# Nanobody mutations against a tetratricopeptide repeat protein from Massilia

The target is a tetratricopeptide repeat protein from Massilia, with the sequence: MALILDRQLDEAIFLECDAGATESDAGNFELAEKHYLKSWDMFPEPKFGWNSSQVRLYAISDFYLGWKKLEKALEWAMLVFKTELLEGDGTPQLKVGIIQFEMGNLDAAYAGFRDAFTISGKRTFQGFDKKYLNFYLAKAKEVK

The starting binder is a nanobody, numbered sequentially along its chain: EVQLVESGGGLVQAGGSLRLSCVASGITDGLKLMAWYRQPPGNERDWVATILEDITQYADSVKGRFTVSRDNAKNTLYLQMNSLEPEDTATYYCWDTSRNIWGQGTLVTVSS

Structure prediction before any mutation:
Amino acid sequence: MALILDRQLDEAIFLECDAGATESDAGNFELAEKHYLKSWDMFPEPKFGWNSSQVRLYAISDFYLGWKKLEKALEWAMLVFKTELLEGDGTPQLKVGIIQFEMGNLDAAYAGFRDAFTISGKRTFQGFDKKYLNFYLAKAKEVK
Amino acid sequence: EVQLVESGGGLVQAGGSLRLSCVASGITDGLKLMAWYRQPPGNERDWVATILEDITQYADSVKGRFTVSRDNAKNTLYLQMNSLEPEDTATYYCWDTSRNIWGQGTLVTVSS
Repeated sequence: MALILDRQLDEAIFLECDAGATESDAGNFELAEKHYLKSWDMFPEPKFGWNSSQVRLYAISDFYLGWKKLEKALEWAMLVFKTELLEGDGTPQLKVGIIQFEMGNLDAAYAGFRDAFTISGKRTFQGFDKKYLNFYLAKAKEVK
Repeated sequence: EVQLVESGGGLVQAGGSLRLSCVASGITDGLKLMAWYRQPPGNERDWVATILEDITQYADSVKGRFTVSRDNAKNTLYLQMNSLEPEDTATYYCWDTSRNIWGQGTLVTVSS
């Protein structure tokens, strides 16, 4: 069970993260990064145990992915595994798979996509570019 | 300047074990995202494992037999290889993904 973060602190963290999103939308990626990293630093210990920890990690990973800082995007996406994961939710595995795919690491991408598919099916891939599911399905036929 | 040096390779009989090391020098901020790859003779490099802190991922072909780990005090990455099979024969490379730096490799030969 995730810990419940103090409401005022959680709101302050969200606003810092939102400031990062605003700067990112304006193309100010270095300033956006400072806001995103500050939003993470604001979490008290245990940083990964709070009800909002996971969503903040995804936001930071997505920011780096949009900036094309793929290695950092992968680092932050992998940190999600330190949070309390929902049973039957393959999204953490899918996000890692997507970033590995964009880095050209196709075997690692396949492993992430397969784990995501095994956990929560093709519905996990909804909302993402069809190329990821198509790649997984094609490679899965070859491996069998 | 950061450099990676693999060691621990050699000749081993099928069913045996080896532990590979990858020592990183020139690092001031510790190990970040690291990986092991291997290149079988005459083939392309294949992904083996990825590690960030204690979070790991493994290729299906090695899952359950290989364990990646690290010693942050020594800036050293390890690959424990158990139940080795002839198809594990390859040159093994460590890769600092965050810095995009490869080691020079260490050869593992598994005889039947």

All structures and binding effects described here are predicted by computation and have not been measured in the laboratory.

## CDR3, CDR2 and the target helix around M78

Trial 1 mutates S to D at position 98, in CDR3, where the serine hydrogen-bonds to target E75. Our calculations indicate that the mutation is about neutral toward complex formation relative to the parent, the best design so far. D98 sits near the like charge of E75 at no evident cost, which suggests that the hydrogen bond contributes little. The parent is kept.

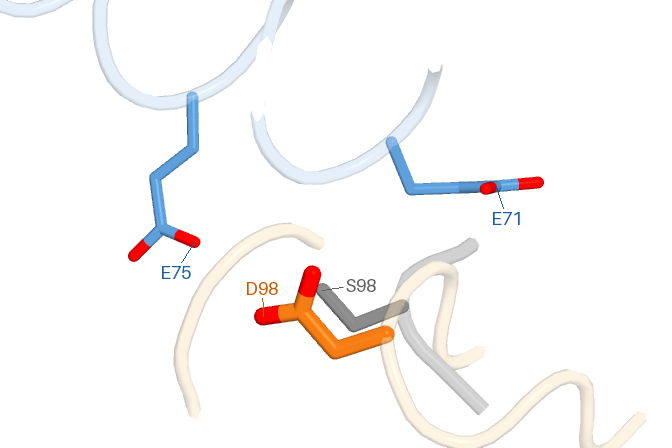
S to D at position 98 beside target E71 and E75, with the old side chain in gray, the new one in orange and target residues in blue. Throughout, dashed lines are the polar contacts of just the one model drawn; the text follows the consensus of the predictions, so the two can differ.

Trial 2 combines I to E at position 55, in CDR2, with S to R at position 98. I55 rests against target M78, F81 and K82, while S98 bonds to E75. Relative to the parent, the predicted affinity is greatly lowered, and the pair is dropped. The variant cannot be placed reliably on the target. A charge against the nonpolar M78 and F81 is a plausible cause, but the two mutations are not separated.

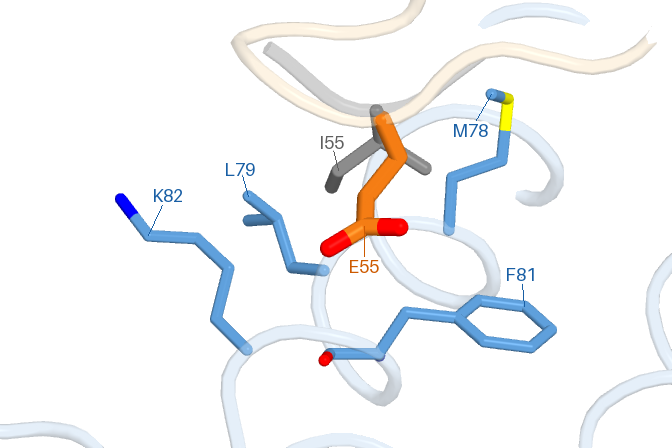
I to E at position 55 near target M78, L79, F81 and K82, with the variant overlaid on the parent's pose.

Trial 3 combines L to F at position 52, in CDR2, with T to P at position 97, in CDR3. L52 lies against target E75, M78 and L79, and T97 grazes target E71 and M103. Together the mutations likely favor complex formation, and the variant becomes the parent. Both new residues keep the same partners. Binder L33 trades contact with target M78 for E71 and gains a backbone hydrogen bond to E75, while binder S98 loses its bond to E75. Binder K63 forms a salt bridge with target D115. The larger phenylalanine may cover the helix better, although this trial cannot credit either mutation alone.

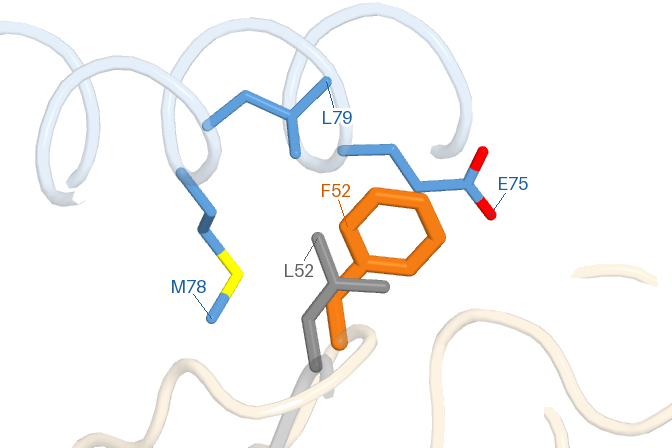
L to F at position 52, with target E75, M78 and L79.

Trial 4 mutates I to V at position 55, where the isoleucine now contacts target M78, L79, F81 and K82. Relative to the parent, this makes the modelled interaction stronger, and V55 is carried forward. Valine gives up L79 but retains the other partners. It remains hydrophobic and branched while being one carbon smaller, so it may fit the available space more comfortably.

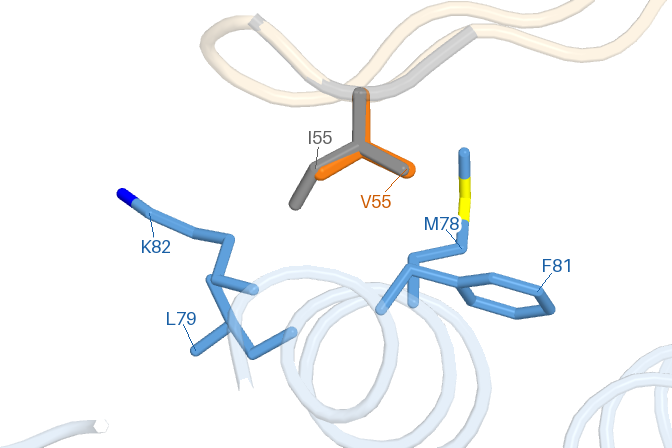
I to V at position 55, with target M78, L79, F81 and K82.

## CDR2 along the target helices

Trial 5 mutates E to W at position 53, where the glutamate forms a salt bridge with target K82. For this variant, predicted binding deteriorates sharply, and E53 stays. The tryptophan lies against target F48, L79 and K82, but the added nonpolar contact apparently cannot replace the charge pair.

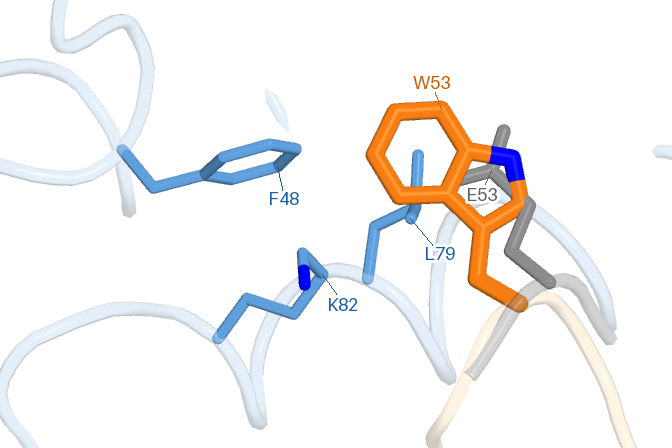
E to W at position 53, with target F48, L79 and K82.

Trial 6 mutates D to P at position 54, where the aspartate also pairs with target K82. The computed affinity comes out far behind the parent's, and D54 is retained. No dependable binding arrangement emerges. Proline both removes the negative charge and constrains the loop backbone, and either could be responsible.

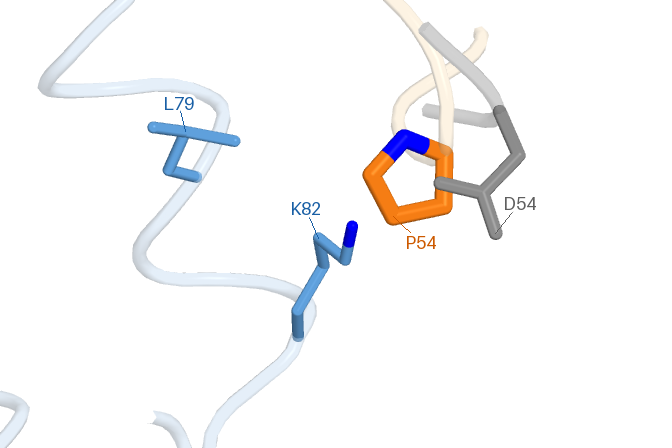
D to P at position 54 near target L79 and K82, with the variant overlaid on the parent's pose.

Trial 7 mutates E to S at position 53, the glutamate that bridges to target K82. Our calculations indicate that this strongly disfavors complex formation, so the parent stands. The variant's position on the target is uncertain. Since a small polar residue and a large aromatic one both fare poorly, the lost negative charge is the simplest explanation.

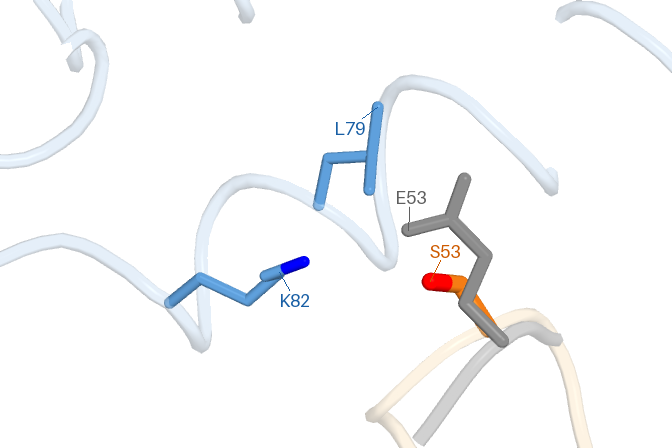
E to S at position 53 near target L79 and K82, with the variant overlaid on the parent's pose.

Trial 8 mutates Q to G at position 57, where the glutamine lightly contacts target V96 and Q100. Relative to the parent, the expected affinity is lowered, and Q57 is kept. Glycine makes no persistent contact, though binder Y37 gains a hydrogen bond to target N105. The glutamine's light contacts may be useful, or glycine may make the backbone too flexible.

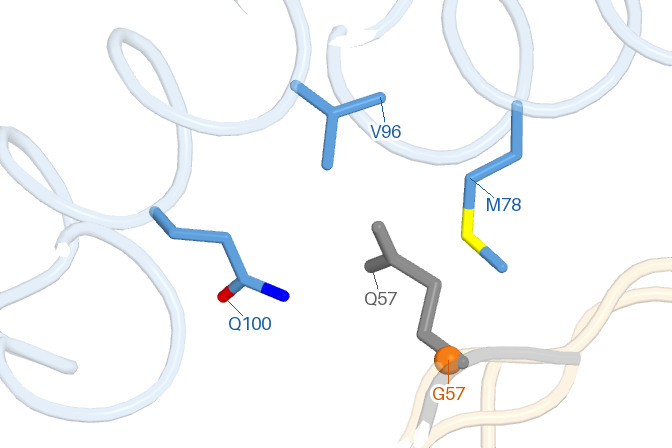
Q to G at position 57, with target M78, V96 and Q100.

Trial 9 mutates F to H at position 52, where the ring lies against target E75, M78 and L79. The mutation likely disfavors complex formation by a wide margin and is discarded. Histidine touches the same residues, but the backbone bond from binder L33 to target E75 disappears, while binder Y37 bonds to target N105. A smaller, more polar ring probably suits the methionine and leucine less well.

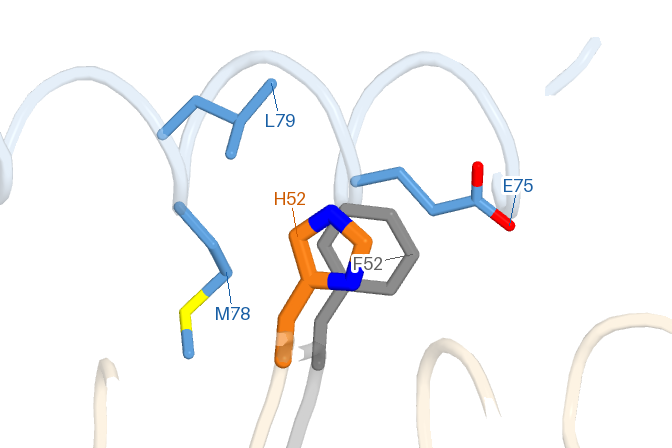
F to H at position 52, with target E75, M78 and L79.

## CDR3 near target E71 and M103

Trial 10 mutates P to L at position 97, where the proline just reaches target E71 and M103. Relative to the parent, the predicted interaction is neither clearly stronger nor weaker, and P97 remains. Leucine brushes the same residues and target N105. Binder S98 regains its hydrogen bond to target E75 as binder L33 loses its own. The particular rigidity of proline thus seems unnecessary here.

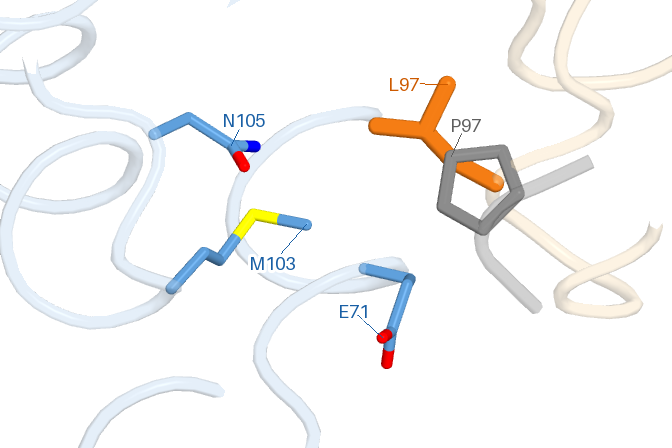
P to L at position 97, with target E71, M103 and N105.

Trial 11 mutates P to Y at position 97, again replacing the light contact with target E71 and M103. For this variant, binding probably deteriorates severely, and the parent is unchanged. The prediction does not settle on a trustworthy complex. Because leucine is tolerated, the longer, rigid tyrosine may simply exceed the available room.

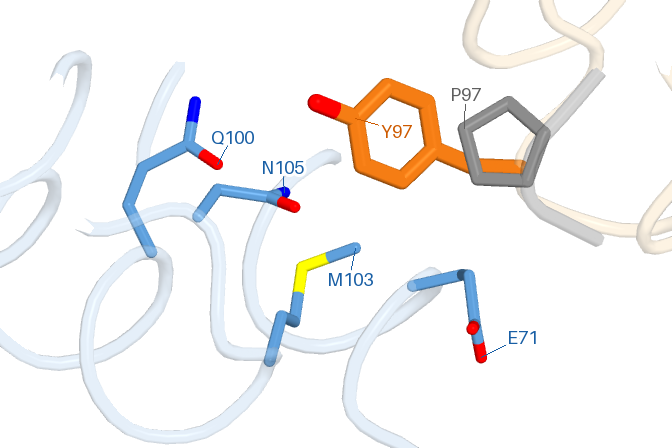
P to Y at position 97 near target E71, Q100, M103 and N105, with the variant overlaid on the parent's pose.

## CDR2 facing target M78

Trial 12 mutates F to L at position 52, restoring the starting residue in place of the ring that meets target E75, M78 and L79. The predicted affinity comes out far behind the parent's, so F52 stays. Leucine keeps those partners, but binder L33 loses its contact with target E71 and its backbone bond to E75. This isolates one mutation from trial 3 and suggests that phenylalanine matters in its own right, perhaps also by helping to seat CDR1.

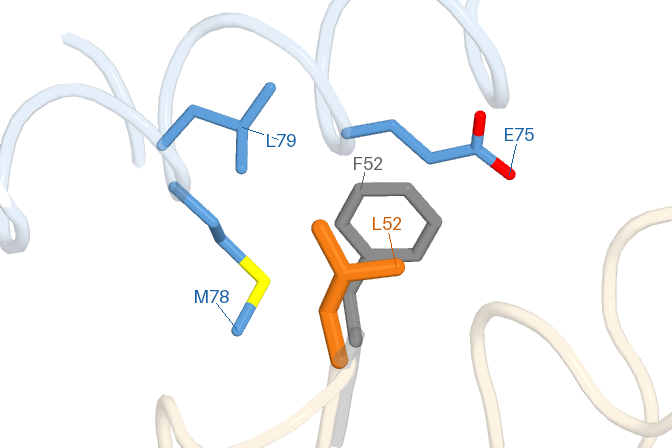
F to L at position 52, with target E75, M78 and L79.

Trial 13 mutates V to D at position 55, where the valine nestles against target M78, F81 and K82. Our calculations indicate that this heavily disfavors complex formation, and V55 is retained. The variant has no well-defined placement. Despite the nearby lysine, the site appears to need a nonpolar side chain, as burying a carboxylate against M78 and F81 would be costly. The glutamate in trial 2 fits this reading.

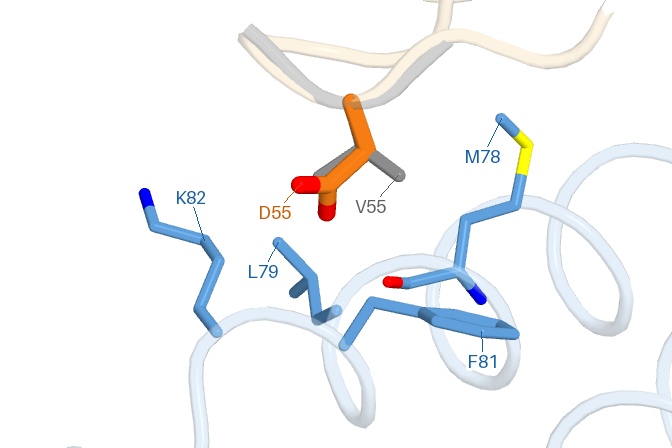
V to D at position 55 near target M78, L79, F81 and K82, with the variant overlaid on the parent's pose.

Trial 14 mutates F to Q at position 52, removing the ring that covers target E75, M78 and L79. Relative to the parent, the computed affinity is much lowered, and the mutation is dropped. The binder adopts a different pose, with Q52 against target A108. A flexible, polar side chain seems unable to hold CDR2 on its original patch.

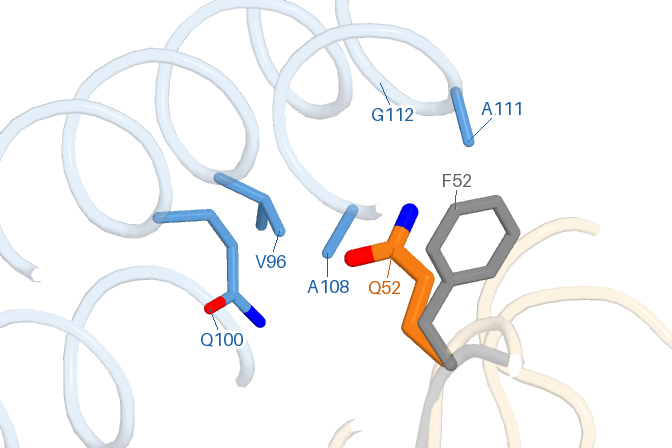
F to Q at position 52 near target V96, Q100, A108, A111 and G112, with the parent overlaid on the new pose.

## CDR2 and CDR3 in and around the contact surface

Trial 15 mutates Y to Q at position 58, a CDR2 residue with no lasting target contact. The mutation likely favors complex formation, and the variant becomes the parent. Q58 makes no lasting contact either, so the contacts do not explain the gain. An indirect effect on loop shape is possible.

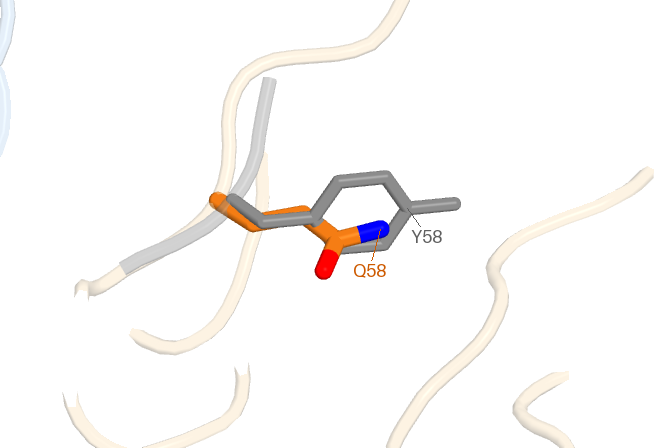
Y to Q at position 58, with no target residue close enough to draw.

Trial 16 mutates T to I at position 56, where the threonine only skims target M78. Relative to the parent, the modelled interaction is of about the same strength, and T56 is kept. Isoleucine also only skims M78, so its extra nonpolar surface probably goes unused.

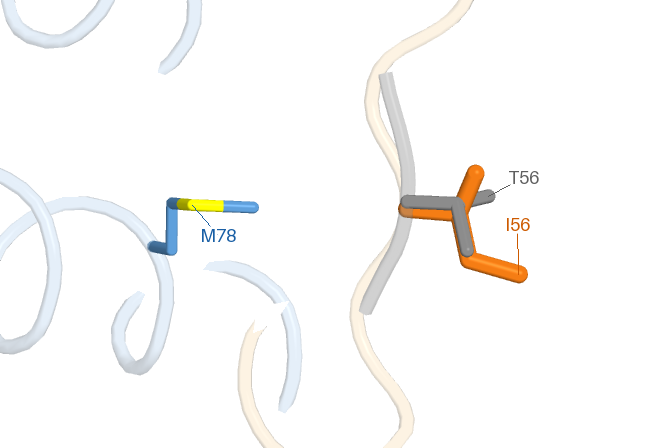
T to I at position 56, with target M78.

Trial 17 mutates N to D at position 100, in the binder's CDR3, where the asparagine has no consistent target partner. For this variant, binding probably persists essentially unchanged, and the parent stands. The aspartate finds no partner either, suggesting that its charge is too distant to matter.

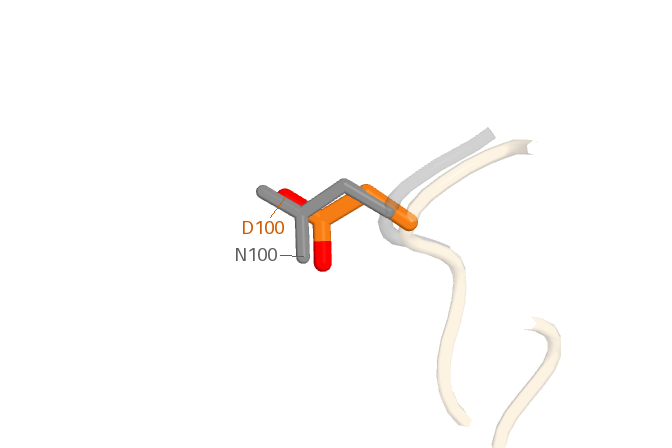
N to D at binder position 100, with no target residue close enough to draw.

Trial 18 mutates F to L at position 52, this time in the parent carrying Q58, where the ring still contacts target E75, M78 and L79. The expected affinity comes out far behind the parent's, and F52 is retained. Leucine reaches the same residues, but binder L33 again loses its backbone bond to target E75, while binder Y37 bonds to target N105. The preference for a large nonpolar ring appears to hold in both backgrounds.

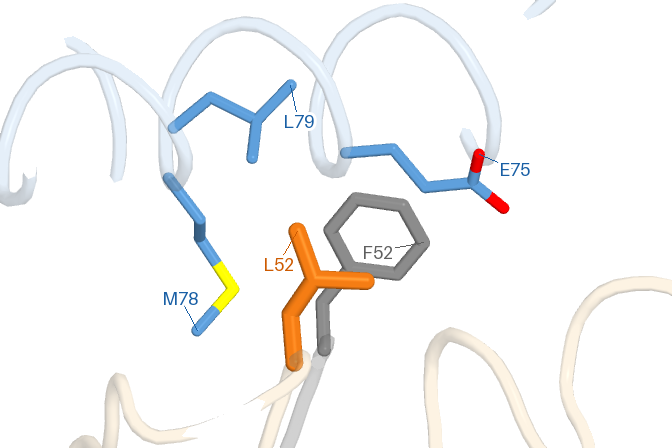
F to L at position 52, with target E75, M78 and L79.

## The whole interface

The best design comes from trial 15 and carries L to F at position 52, I to V at position 55, Y to Q at position 58 and T to P at position 97. It is predicted to bind far better than the starting nanobody, with a confidently modelled interface.

Its sequence is: EVQLVESGGGLVQAGGSLRLSCVASGITDGLKLMAWYRQPPGNERDWVATIFEDVTQQADSVKGRFTVSRDNAKNTLYLQMNSLEPEDTATYYCWDPSRNIWGQGTLVTVSS

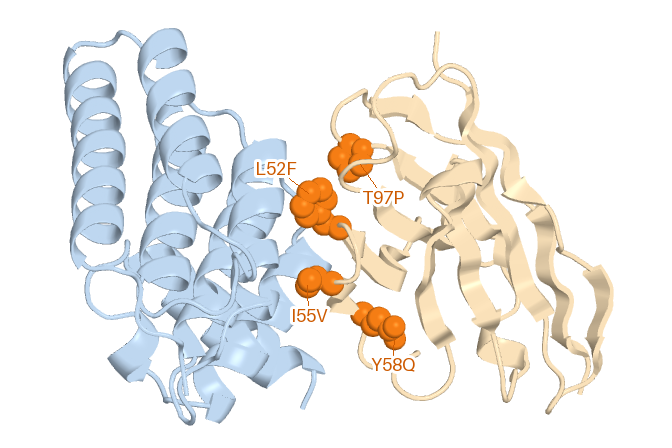
The final complex, with the target in pale blue, the binder in pale orange and side chains that differ from the start as orange spheres.

The predictions favor a CDR2 that matches the target helix from E75 to K82. Binder position 52 needs a large nonpolar ring against target E75, M78 and L79, and position 55 a compact hydrophobic residue against M78, F81 and K82. Acidic residues at binder positions 53 and 54 pair with target K82. Glutamine is preferred to glycine at position 57, where it finally hydrogen-bonds to target Q100 and the backbone of A108. It is also preferred to tyrosine at position 58, for reasons that remain unclear.

Other contacts are present but untested by mutation. Binder L33 lies against target E71, L74 and E75, binder T50 against M78, and binder W47 against D107, A108 and A111. Binder D60 forms a salt bridge with target R114, while binder D46 and K63 sit near the like charges of target D107 and R114, respectively.

Binder positions 56, 98 and 100 tolerate the single mutations tried, and position 97 accepts proline or leucine. The predictions argue against smaller or more polar residues at position 52, loss of the acids at 53 and 54, a negative charge at 55, and a residue as bulky as tyrosine at 97.